# Tuning a nanobody against a bacterial COQ10 START domain protein

A methionine in a loop marked the site where this nanobody met its target, a bacterial coenzyme Q-binding protein with a COQ10 START domain. Its flexible, oily side chain shared the site with a proline-containing loop and a largely hydrophobic stretch of helix. The structures and binding changes described here were computed by a model that evaluates predicted interfaces, and none was measured.

The target sequence, which may be one domain of the protein: MAKAEYSQTVDVPLEKFFDTIVGYENYPQFVEGCKKVEVERKAAGHAVVKYHVSMMKDLWYRLEQTEDRASGKMSWKLIDSDTLKSNVGEWTLKPGKNPNQTDIDYKLDIEFNIPVPGFILSKLVKGSLPAMVKSFEKFAKTGK

The starting nanobody: EVQLVESGGGLVQAGGSLRLSCVASGITSGVRLEAWYRQPPGNERDWVATIFNDIKFYADSVKGRFTVSRDNAKNTLYLQMNSLEPEDTATYYCWDWKYDIWGQGTLVTVSS

Here is the predicted structure of the unmutated complex.
Amino acid sequence: MAKAEYSQTVDVPLEKFFDTIVGYENYPQFVEGCKKVEVERKAAGHAVVKYHVSMMKDLWYRLEQTEDRASGKMSWKLIDSDTLKSNVGEWTLKPGKNPNQTDIDYKLDIEFNIPVPGFILSKLVKGSLPAMVKSFEKFAKTGK
Amino acid sequence: EVQLVESGGGLVQAGGSLRLSCVASGITSGVRLEAWYRQPPGNERDWVATIFNDIKFYADSVKGRFTVSRDNAKNTLYLQMNSLEPEDTATYYCWDWKYDIWGQGTLVTVSS
Repeated sequence: MAKAEYSQTVDVPLEKFFDTIVGYENYPQFVEGCKKVEVERKAAGHAVVKYHVSMMKDLWYRLEQTEDRASGKMSWKLIDSDTLKSNVGEWTLKPGKNPNQTDIDYKLDIEFNIPVPGFILSKLVKGSLPAMVKSFEKFAKTGK
Repeated sequence: EVQLVESGGGLVQAGGSLRLSCVASGITSGVRLEAWYRQPPGNERDWVATIFNDIKFYADSVKGRFTVSRDNAKNTLYLQMNSLEPEDTATYYCWDWKYDIWGQGTLVTVSS
């Protein structure tokens, strides 16, 4: 089991950053290792997204995404995967010091079906979060 | 076909050293996470060490005595085992995350 949390201020207005987070179809353009996503919009604020990623190997997982724009939260849980036993997490967005900034909190609790101690996976996952958030910020600003 | 083959096991007296090798065939370059496990006679397989690129992790029972390393040019994972104890007696296995495969194992016997 790997757990990680990361917080940062990004130089993007809240609504624009939220749009970037829920724009799952764009993830292959900027999310490291993300090869393809398949998005099924169920109802307002609910989507099922299948992610195809290439880390050390190709794997896929399907998440139930819940979007609460009013509270600035997007959360998910695992539906199924070829490799993951669980995947639960959330983004929390709050207004920053000015309208061009957003304070974000990112939480992830993920479990792989592999013979690697959880503390190792947690360390590797936590180390990757600053770069991931930077990629979302860059895409929100530039579309790239 | 991807295969892992361990070698370097044998009989050694307590306090001695051995270096195990795990040669991978059919593996291409890239980011890899690989590990050594051991199975003492009559027991379950225990984690020994993990290497992810240049980052190394060790079980508490082997810290300071064992070193994991990798030679990417030879597709070979190594385990240097120093100050061996009888409790280190086990079949040692290598494992690769990318292909989710195990080697066949190499037996290490540490005599008192």

Residues are numbered sequentially along each chain, with no antibody numbering scheme.

In the starting complex, the nanobody's L33 (CDR1), F52 (CDR2), and W97 and K98 (CDR3) surrounded that methionine, the target's M56. The target's I114–P117 loop lay against the nanobody's W95 in CDR3 and its framework residues Y37, W47 and W102, with Y37 forming a hydrogen bond to the backbone of P115. The target's helix, carrying F119, I120, K123 and L124, met the nanobody's W47, T50, F52 and F57.

Every mutation below was made in the nanobody. Each mutant was compared with the baseline, the best design up to that point, which at first was the starting nanobody.

## F57M

The F57M mutant was predicted to bind more weakly than the baseline. In CDR2, F57 had rested against I120 and K123 on the target's helix. A phenyl ring offers a broad, rigid face to an isoleucine and to the hydrocarbon stem of a lysine. Methionine is also hydrophobic, but it is narrower and more flexible, so it may have covered that surface less well. The model could not place the mutant reliably, which left its contacts unknown. F57 was kept.

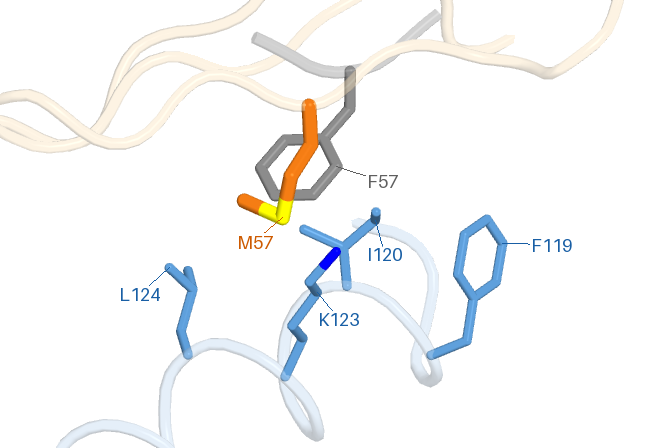
F57M beside the target's F119, I120, K123 and L124, with the old side chain in gray, the new one in orange and target residues in blue. In every panel, a dashed line is a polar contact in that particular model; some don't hold up in repeat predictions, and the text doesn't count them.

## F52L, F57V, W95V and W97F

Combining F52L and F57V in CDR2 with W95V and W97F in CDR3 gave a mutant predicted to bind more weakly. The original aromatic residues had spanned the site: F52 touched the target's M56 and L124, F57 its I120 and K123, W95 its I114, P115 and V116, and W97 its M56, F112 and I114.

All the replacements were hydrophobic, but each was smaller, and together they may have left too little surface to fill the interface. No dependable pose emerged, and the loss could not be assigned to any one mutation. The baseline stayed as it was.

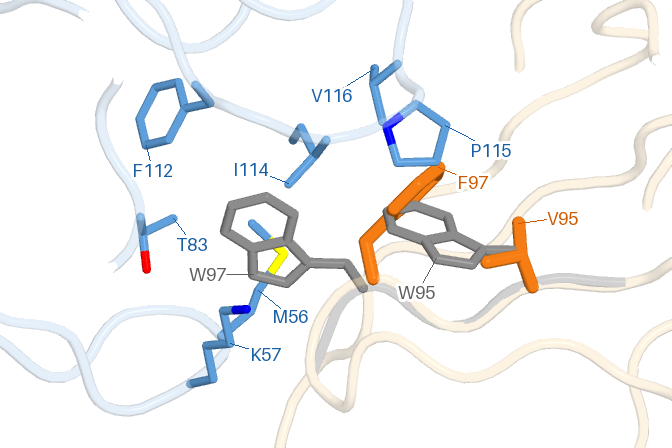
W97F and W95V, with the mutant laid onto the earlier design's pose, near the target's M56, F112, I114, P115 and V116.

## W97L

With W97L alone, the nanobody was predicted to bind more tightly. The tryptophan in CDR3 had touched the target's M56, F112 and I114. Leucine kept M56 and I114, gave up F112 and reached the target's K57. Next door, the nanobody's K98 loosened its contact with M56.

A compact, branched side chain may have fitted between the target's two loops more comfortably than the bulky indole, although the contacts alone did not establish this. The largest hydrophobic residue is not always the best fit. W97L was carried forward as the new baseline.

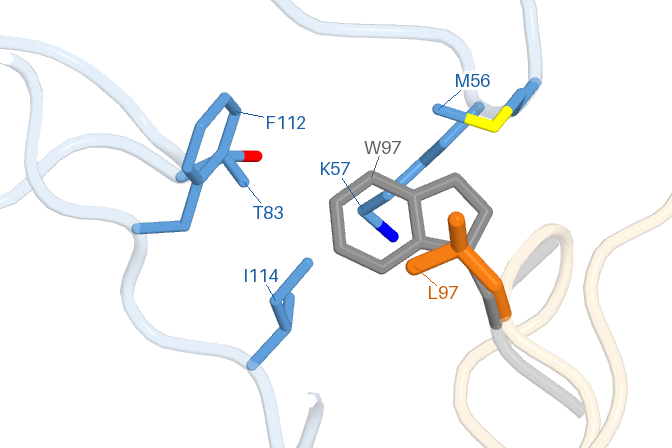
W97L among the target's M56, K57, T83, F112 and I114.

## L33M, F52M, L97Q and K98W

The mutant carrying L33M, F52M, L97Q and K98W was predicted to bind far more weakly. All these nanobody positions had bordered the target's M56. L33 leaned on it, F52 bridged it to L124, L97 also met K57 and I114, and K98 only grazed M56 and K57.

Glutamine brought a polar amide to a hydrophobic contact, the methionines added flexibility, and tryptophan added bulk at the edge. Any of these could have hurt, and without a trustworthy pose their effects could not be told apart. None was retained.

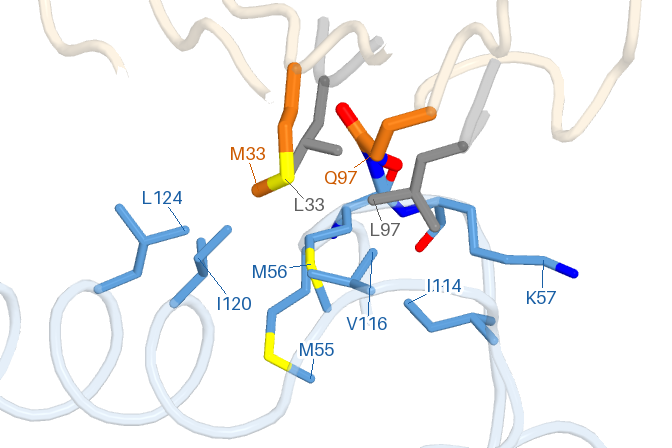
L97Q and L33M near the target's M56, K57, I114, V116 and L124.

## K56L

K56L left predicted binding essentially unchanged. The nanobody's K56, a CDR2 residue not to be confused with the target's M56, made no lasting contact with the target, and neither did the leucine. Trading a positive charge for a hydrophobic group probably mattered little because neither had a partner across the interface. The baseline kept its lysine.

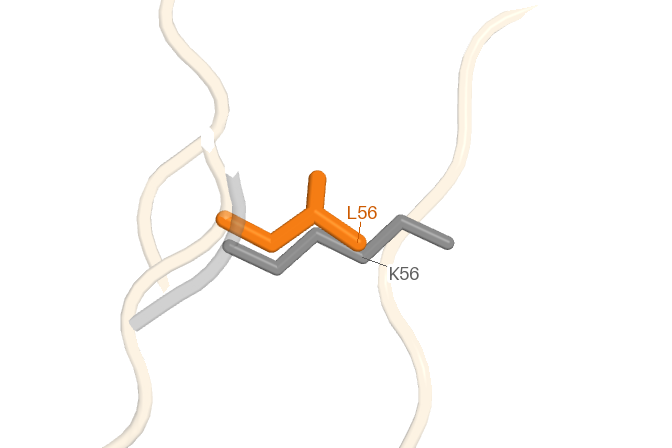
K56L, with no target residue close enough to be drawn.

## V31N

Predicted binding also held about level with V31N in CDR1. In the baseline, V31 had touched the target's M56, whereas the polar asparagine made no consistent contact. Losing that contact at no evident cost suggested that it was peripheral. A residue can touch the target without contributing much. V31 remained.

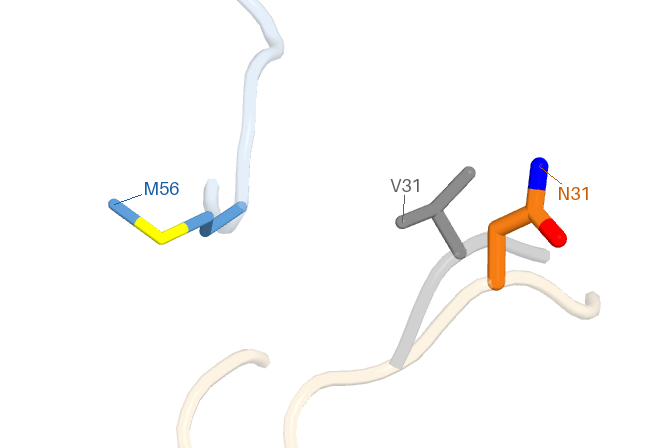
V31N beside the target's M56.

## W95E

The W95E mutant was predicted to bind much more weakly. In CDR3, W95 had lain along the target's I114, P115 and V116, a nonpolar stretch well suited to a flat indole ring. Glutamate removed the ring and introduced a negative charge that none of those side chains could balance. Burying such a charge means stripping away its water with little in return, a plausible reason for the loss, though the model found no convincing arrangement for the complex. The tryptophan was kept.

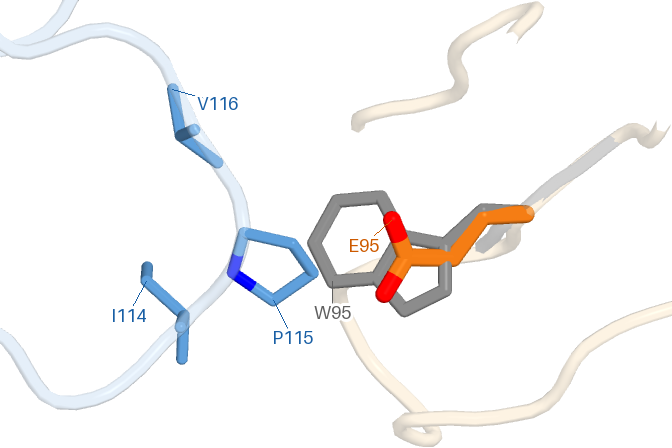
W95E, with the mutant laid onto the earlier design's pose, beside the target's I114, P115 and V116.

## V31I, L33I, F52L and W95L

Together, V31I, L33I, F52L and W95L were predicted to make the nanobody bind far more weakly. V31 and L33 had touched the target's M56, F52 its M56 and L124, and W95 its I114–V116 stretch. The mutant's placement was too uncertain to show new contacts.

Every position stayed hydrophobic, so oiliness alone was evidently not enough. Losing the rings at 52 and 95 was a reasonable suspect, consistent with the earlier mutants at those positions, but the CDR1 mutations could also have contributed. The set was discarded.

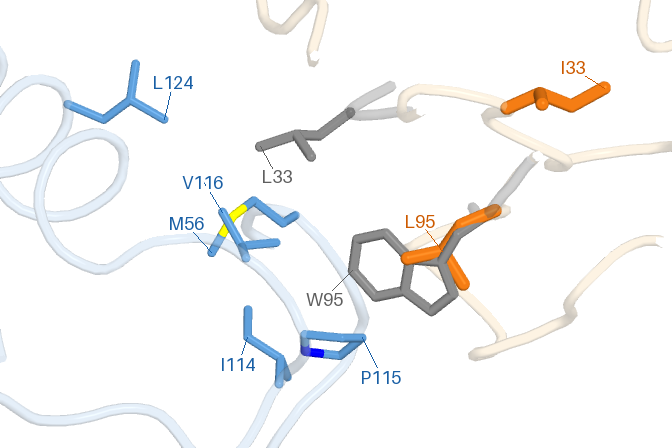
W95L and L33I near the target's M56, I114, P115, V116 and L124.

## F57V

On its own, F57V was predicted to bind much more weakly than the baseline. Valine is short and branches close to the backbone, so it probably could not span the target's I120 and K123 as the phenyl ring had. The prediction gave no settled pose in which to check this. As with methionine, a hydrophobic substitute was not enough, and F57 stayed.

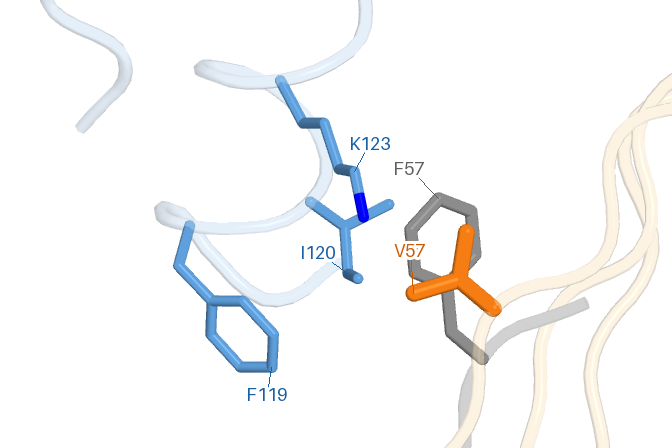
F57V next to the target's F119, I120 and K123.

## F57K

F57K likewise gave a mutant predicted to bind far more weakly, again with no reliable pose. Lysine replaced the ring that had covered the target's I120 and K123 with a flexible chain, and its charge might have been repelled by K123. Yet uncharged methionine and valine had also lost ground, so the simplest inference for all three was the missing aromatic face. The baseline did not change.

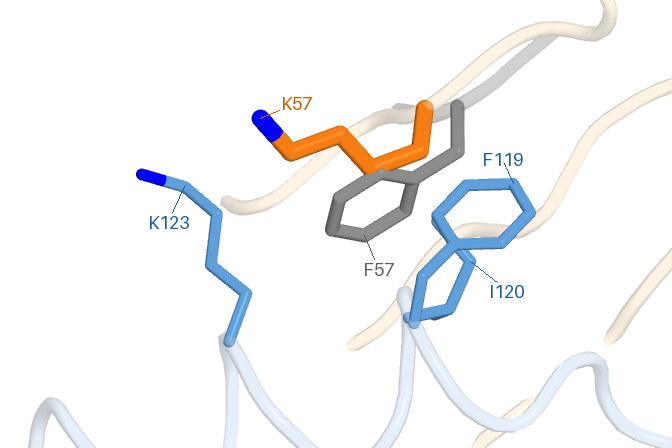
F57K next to the target's F119, I120 and K123.

## T50V

The T50V mutant was predicted to bind about as tightly as the baseline. In CDR2, T50 had touched the target's I120, and valine did the same. The two side chains have nearly the same shape, with a methyl group in valine where threonine has a hydroxyl. This contact seemed to depend little on which group was present. T50 was retained.

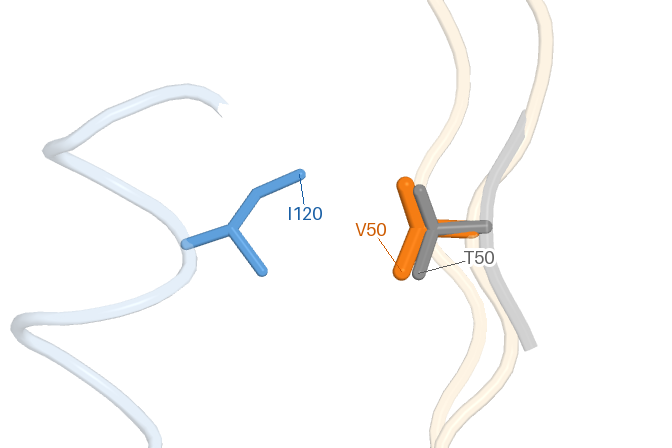
T50V against the target's I120.

## F52Y, N53K, I55L and K56L

A CDR2 mutant combining F52Y, N53K, I55L and K56L was predicted to bind more tightly. Y52 preserved the ring and both of the phenylalanine's partners, the target's M56 and L124, and no hydrogen bond to the target appeared for its hydroxyl. L55 just brushed L124, which I55 had not consistently reached. The nanobody's positions 53 and 56 had no stable contact before or after.

Slightly better coverage of L124 or a subtle change in loop shape might have helped, but such small contact changes did not clearly explain the gain. K56L had been neutral alone, and the others were not tested singly, so the credit belonged to the group. All four mutations entered the baseline.

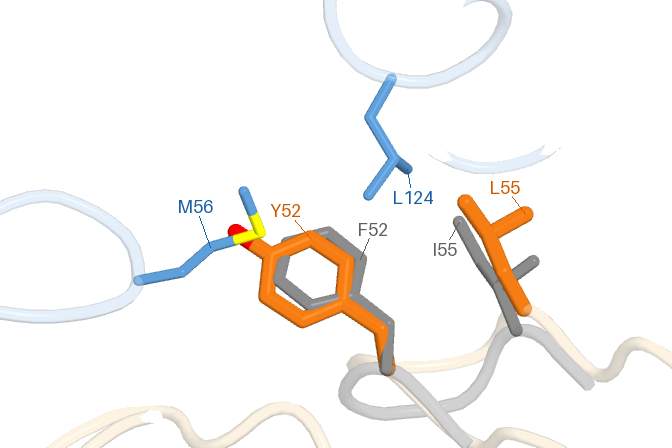
F52Y and I55L near the target's M56 and L124.

## E34M

E34M made no appreciable difference to predicted binding. Although it sat in CDR1 directly beside the nanobody's L33, neither the glutamate nor the methionine engaged the target. Neighbouring side chains often point in different directions, so being next to a contact residue need not make a position important. E34 was kept.

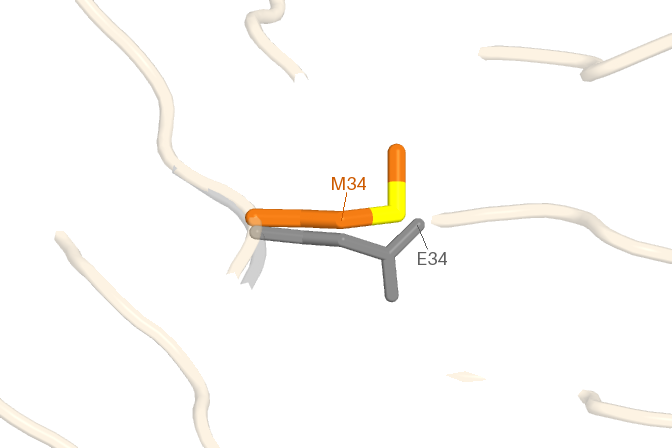
E34M, with no target residue near enough to appear.

## S29I, E34M, D54E and L56T

With S29I and E34M in CDR1 and D54E and L56T in CDR2, predicted binding stayed about the same. None of these positions held a regular contact with the target in either form, which fitted the neutral result. Elsewhere, the framework's W102 lost its contact with the target's P115, at no apparent net cost. The mutations were not adopted.

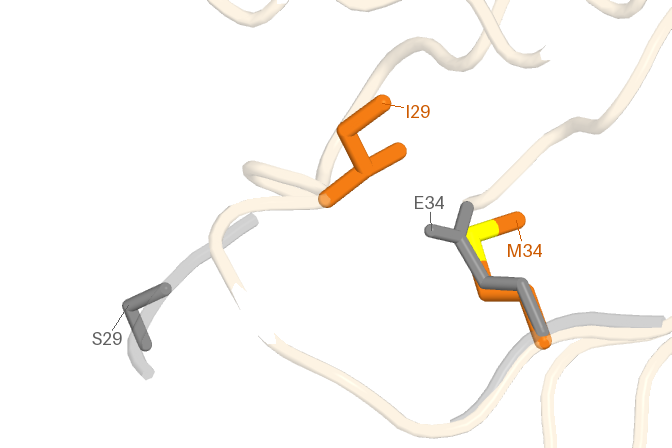
S29I and E34M, with the old binder laid onto the new pose and no target residue close enough to be drawn.

## S29I

By itself, S29I yielded a mutant predicted to bind more weakly. Neither the small, polar serine nor the bulkier isoleucine made a persistent contact from CDR1. The nanobody's W102 again lost the target's P115, but that had also happened in the preceding, neutral mutant, which included S29I. The contacts therefore did not explain the decline. S29 stayed in the baseline.

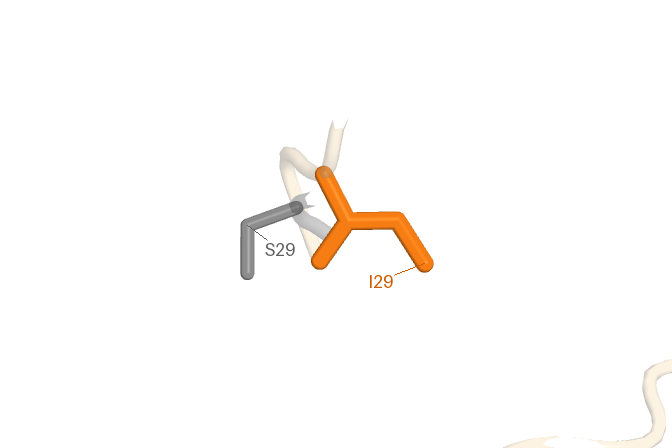
S29I, with no target residue within drawing range.

## E34M, L56K, L97F and K98R

The combination of E34M, L56K, L97F and K98R was predicted to bind far more weakly. The nanobody's positions 34 and 56 remained out of contact. F97 touched the same target residues as leucine had: M56, K57 and I114. R98 pressed against M56 and K57, which lysine had only skimmed, and formed a hydrogen bond to the backbone of M56. The nanobody's W95, which had by then lost its contact with the target's I114, regained it.

These richer contacts did not account for the large loss. Suspicion fell on CDR3, since E34M and the lysine–leucine exchange at 56 had each been neutral alone. A ring at 97 may have fitted poorly, in keeping with W97L, or arginine may have sat awkwardly beside the target's positively charged K57. Neither was isolated, and the baseline stood.

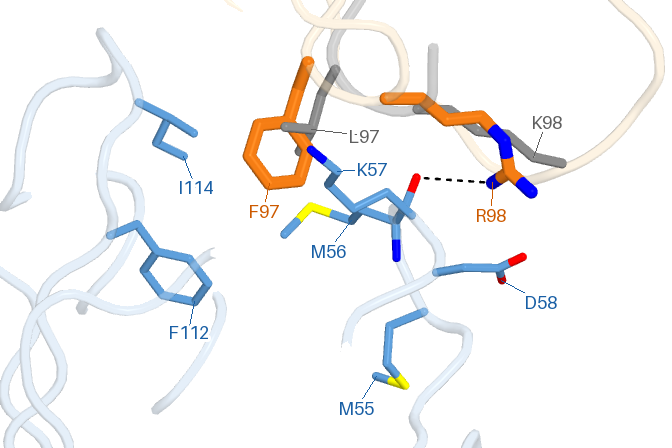
L97F and K98R near the target's M56, K57, D58, F112 and I114.

## The resulting design

The best design overall carried W97L together with F52Y, N53K, I55L and K56L. It was predicted to bind far more tightly than the starting nanobody, and the model was moderately confident in its interface.

Its sequence: EVQLVESGGGLVQAGGSLRLSCVASGITSGVRLEAWYRQPPGNERDWVATIYKDLLFYADSVKGRFTVSRDNAKNTLYLQMNSLEPEDTATYYCWDLKYDIWGQGTLVTVSS

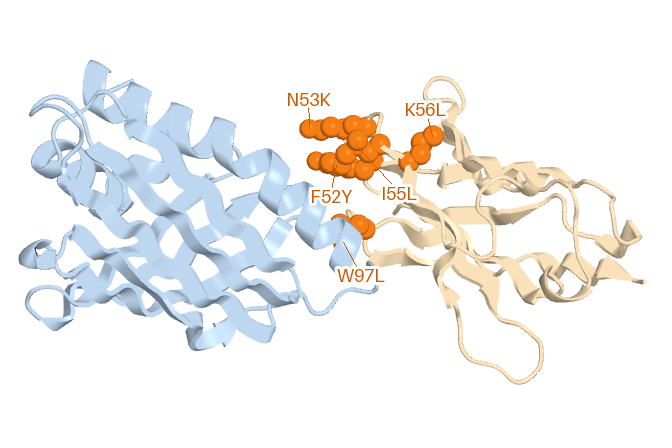
The whole final complex, with the target in pale blue, the nanobody in pale orange and the side chains that differ from the start as orange spheres.

## What this target wanted from a binder

The predictions favored a mostly hydrophobic interface with the right shape at each position. Against the target's helix, they favored phenylalanine at nanobody position 57 to cover I120 and K123, while either threonine or valine served at 50. Along the target's P115 and V116, they favored tryptophan at 95. The framework's Y37, W47 and W102 supported the interface, including Y37's backbone hydrogen bond, but were never mutated.

Around the target's M56, the best-scoring arrangement had leucine at 33, an aromatic ring at 52 reaching to L124, and leucine in preference to tryptophan at 97. The evidence for 33 and 52 came only from combined mutations, and tyrosine at 52 was favored as part of its CDR2 group.

The predictions argued against removing the ring at 57, placing a negative charge at 95, or shrinking several aromatic residues at once. The substitutions tried singly at 31, 34 and 56 brought no gain, and isoleucine alone at 29 was unfavorable despite making no contact. Extra contacts, even a new hydrogen bond, did not guarantee tighter predicted binding.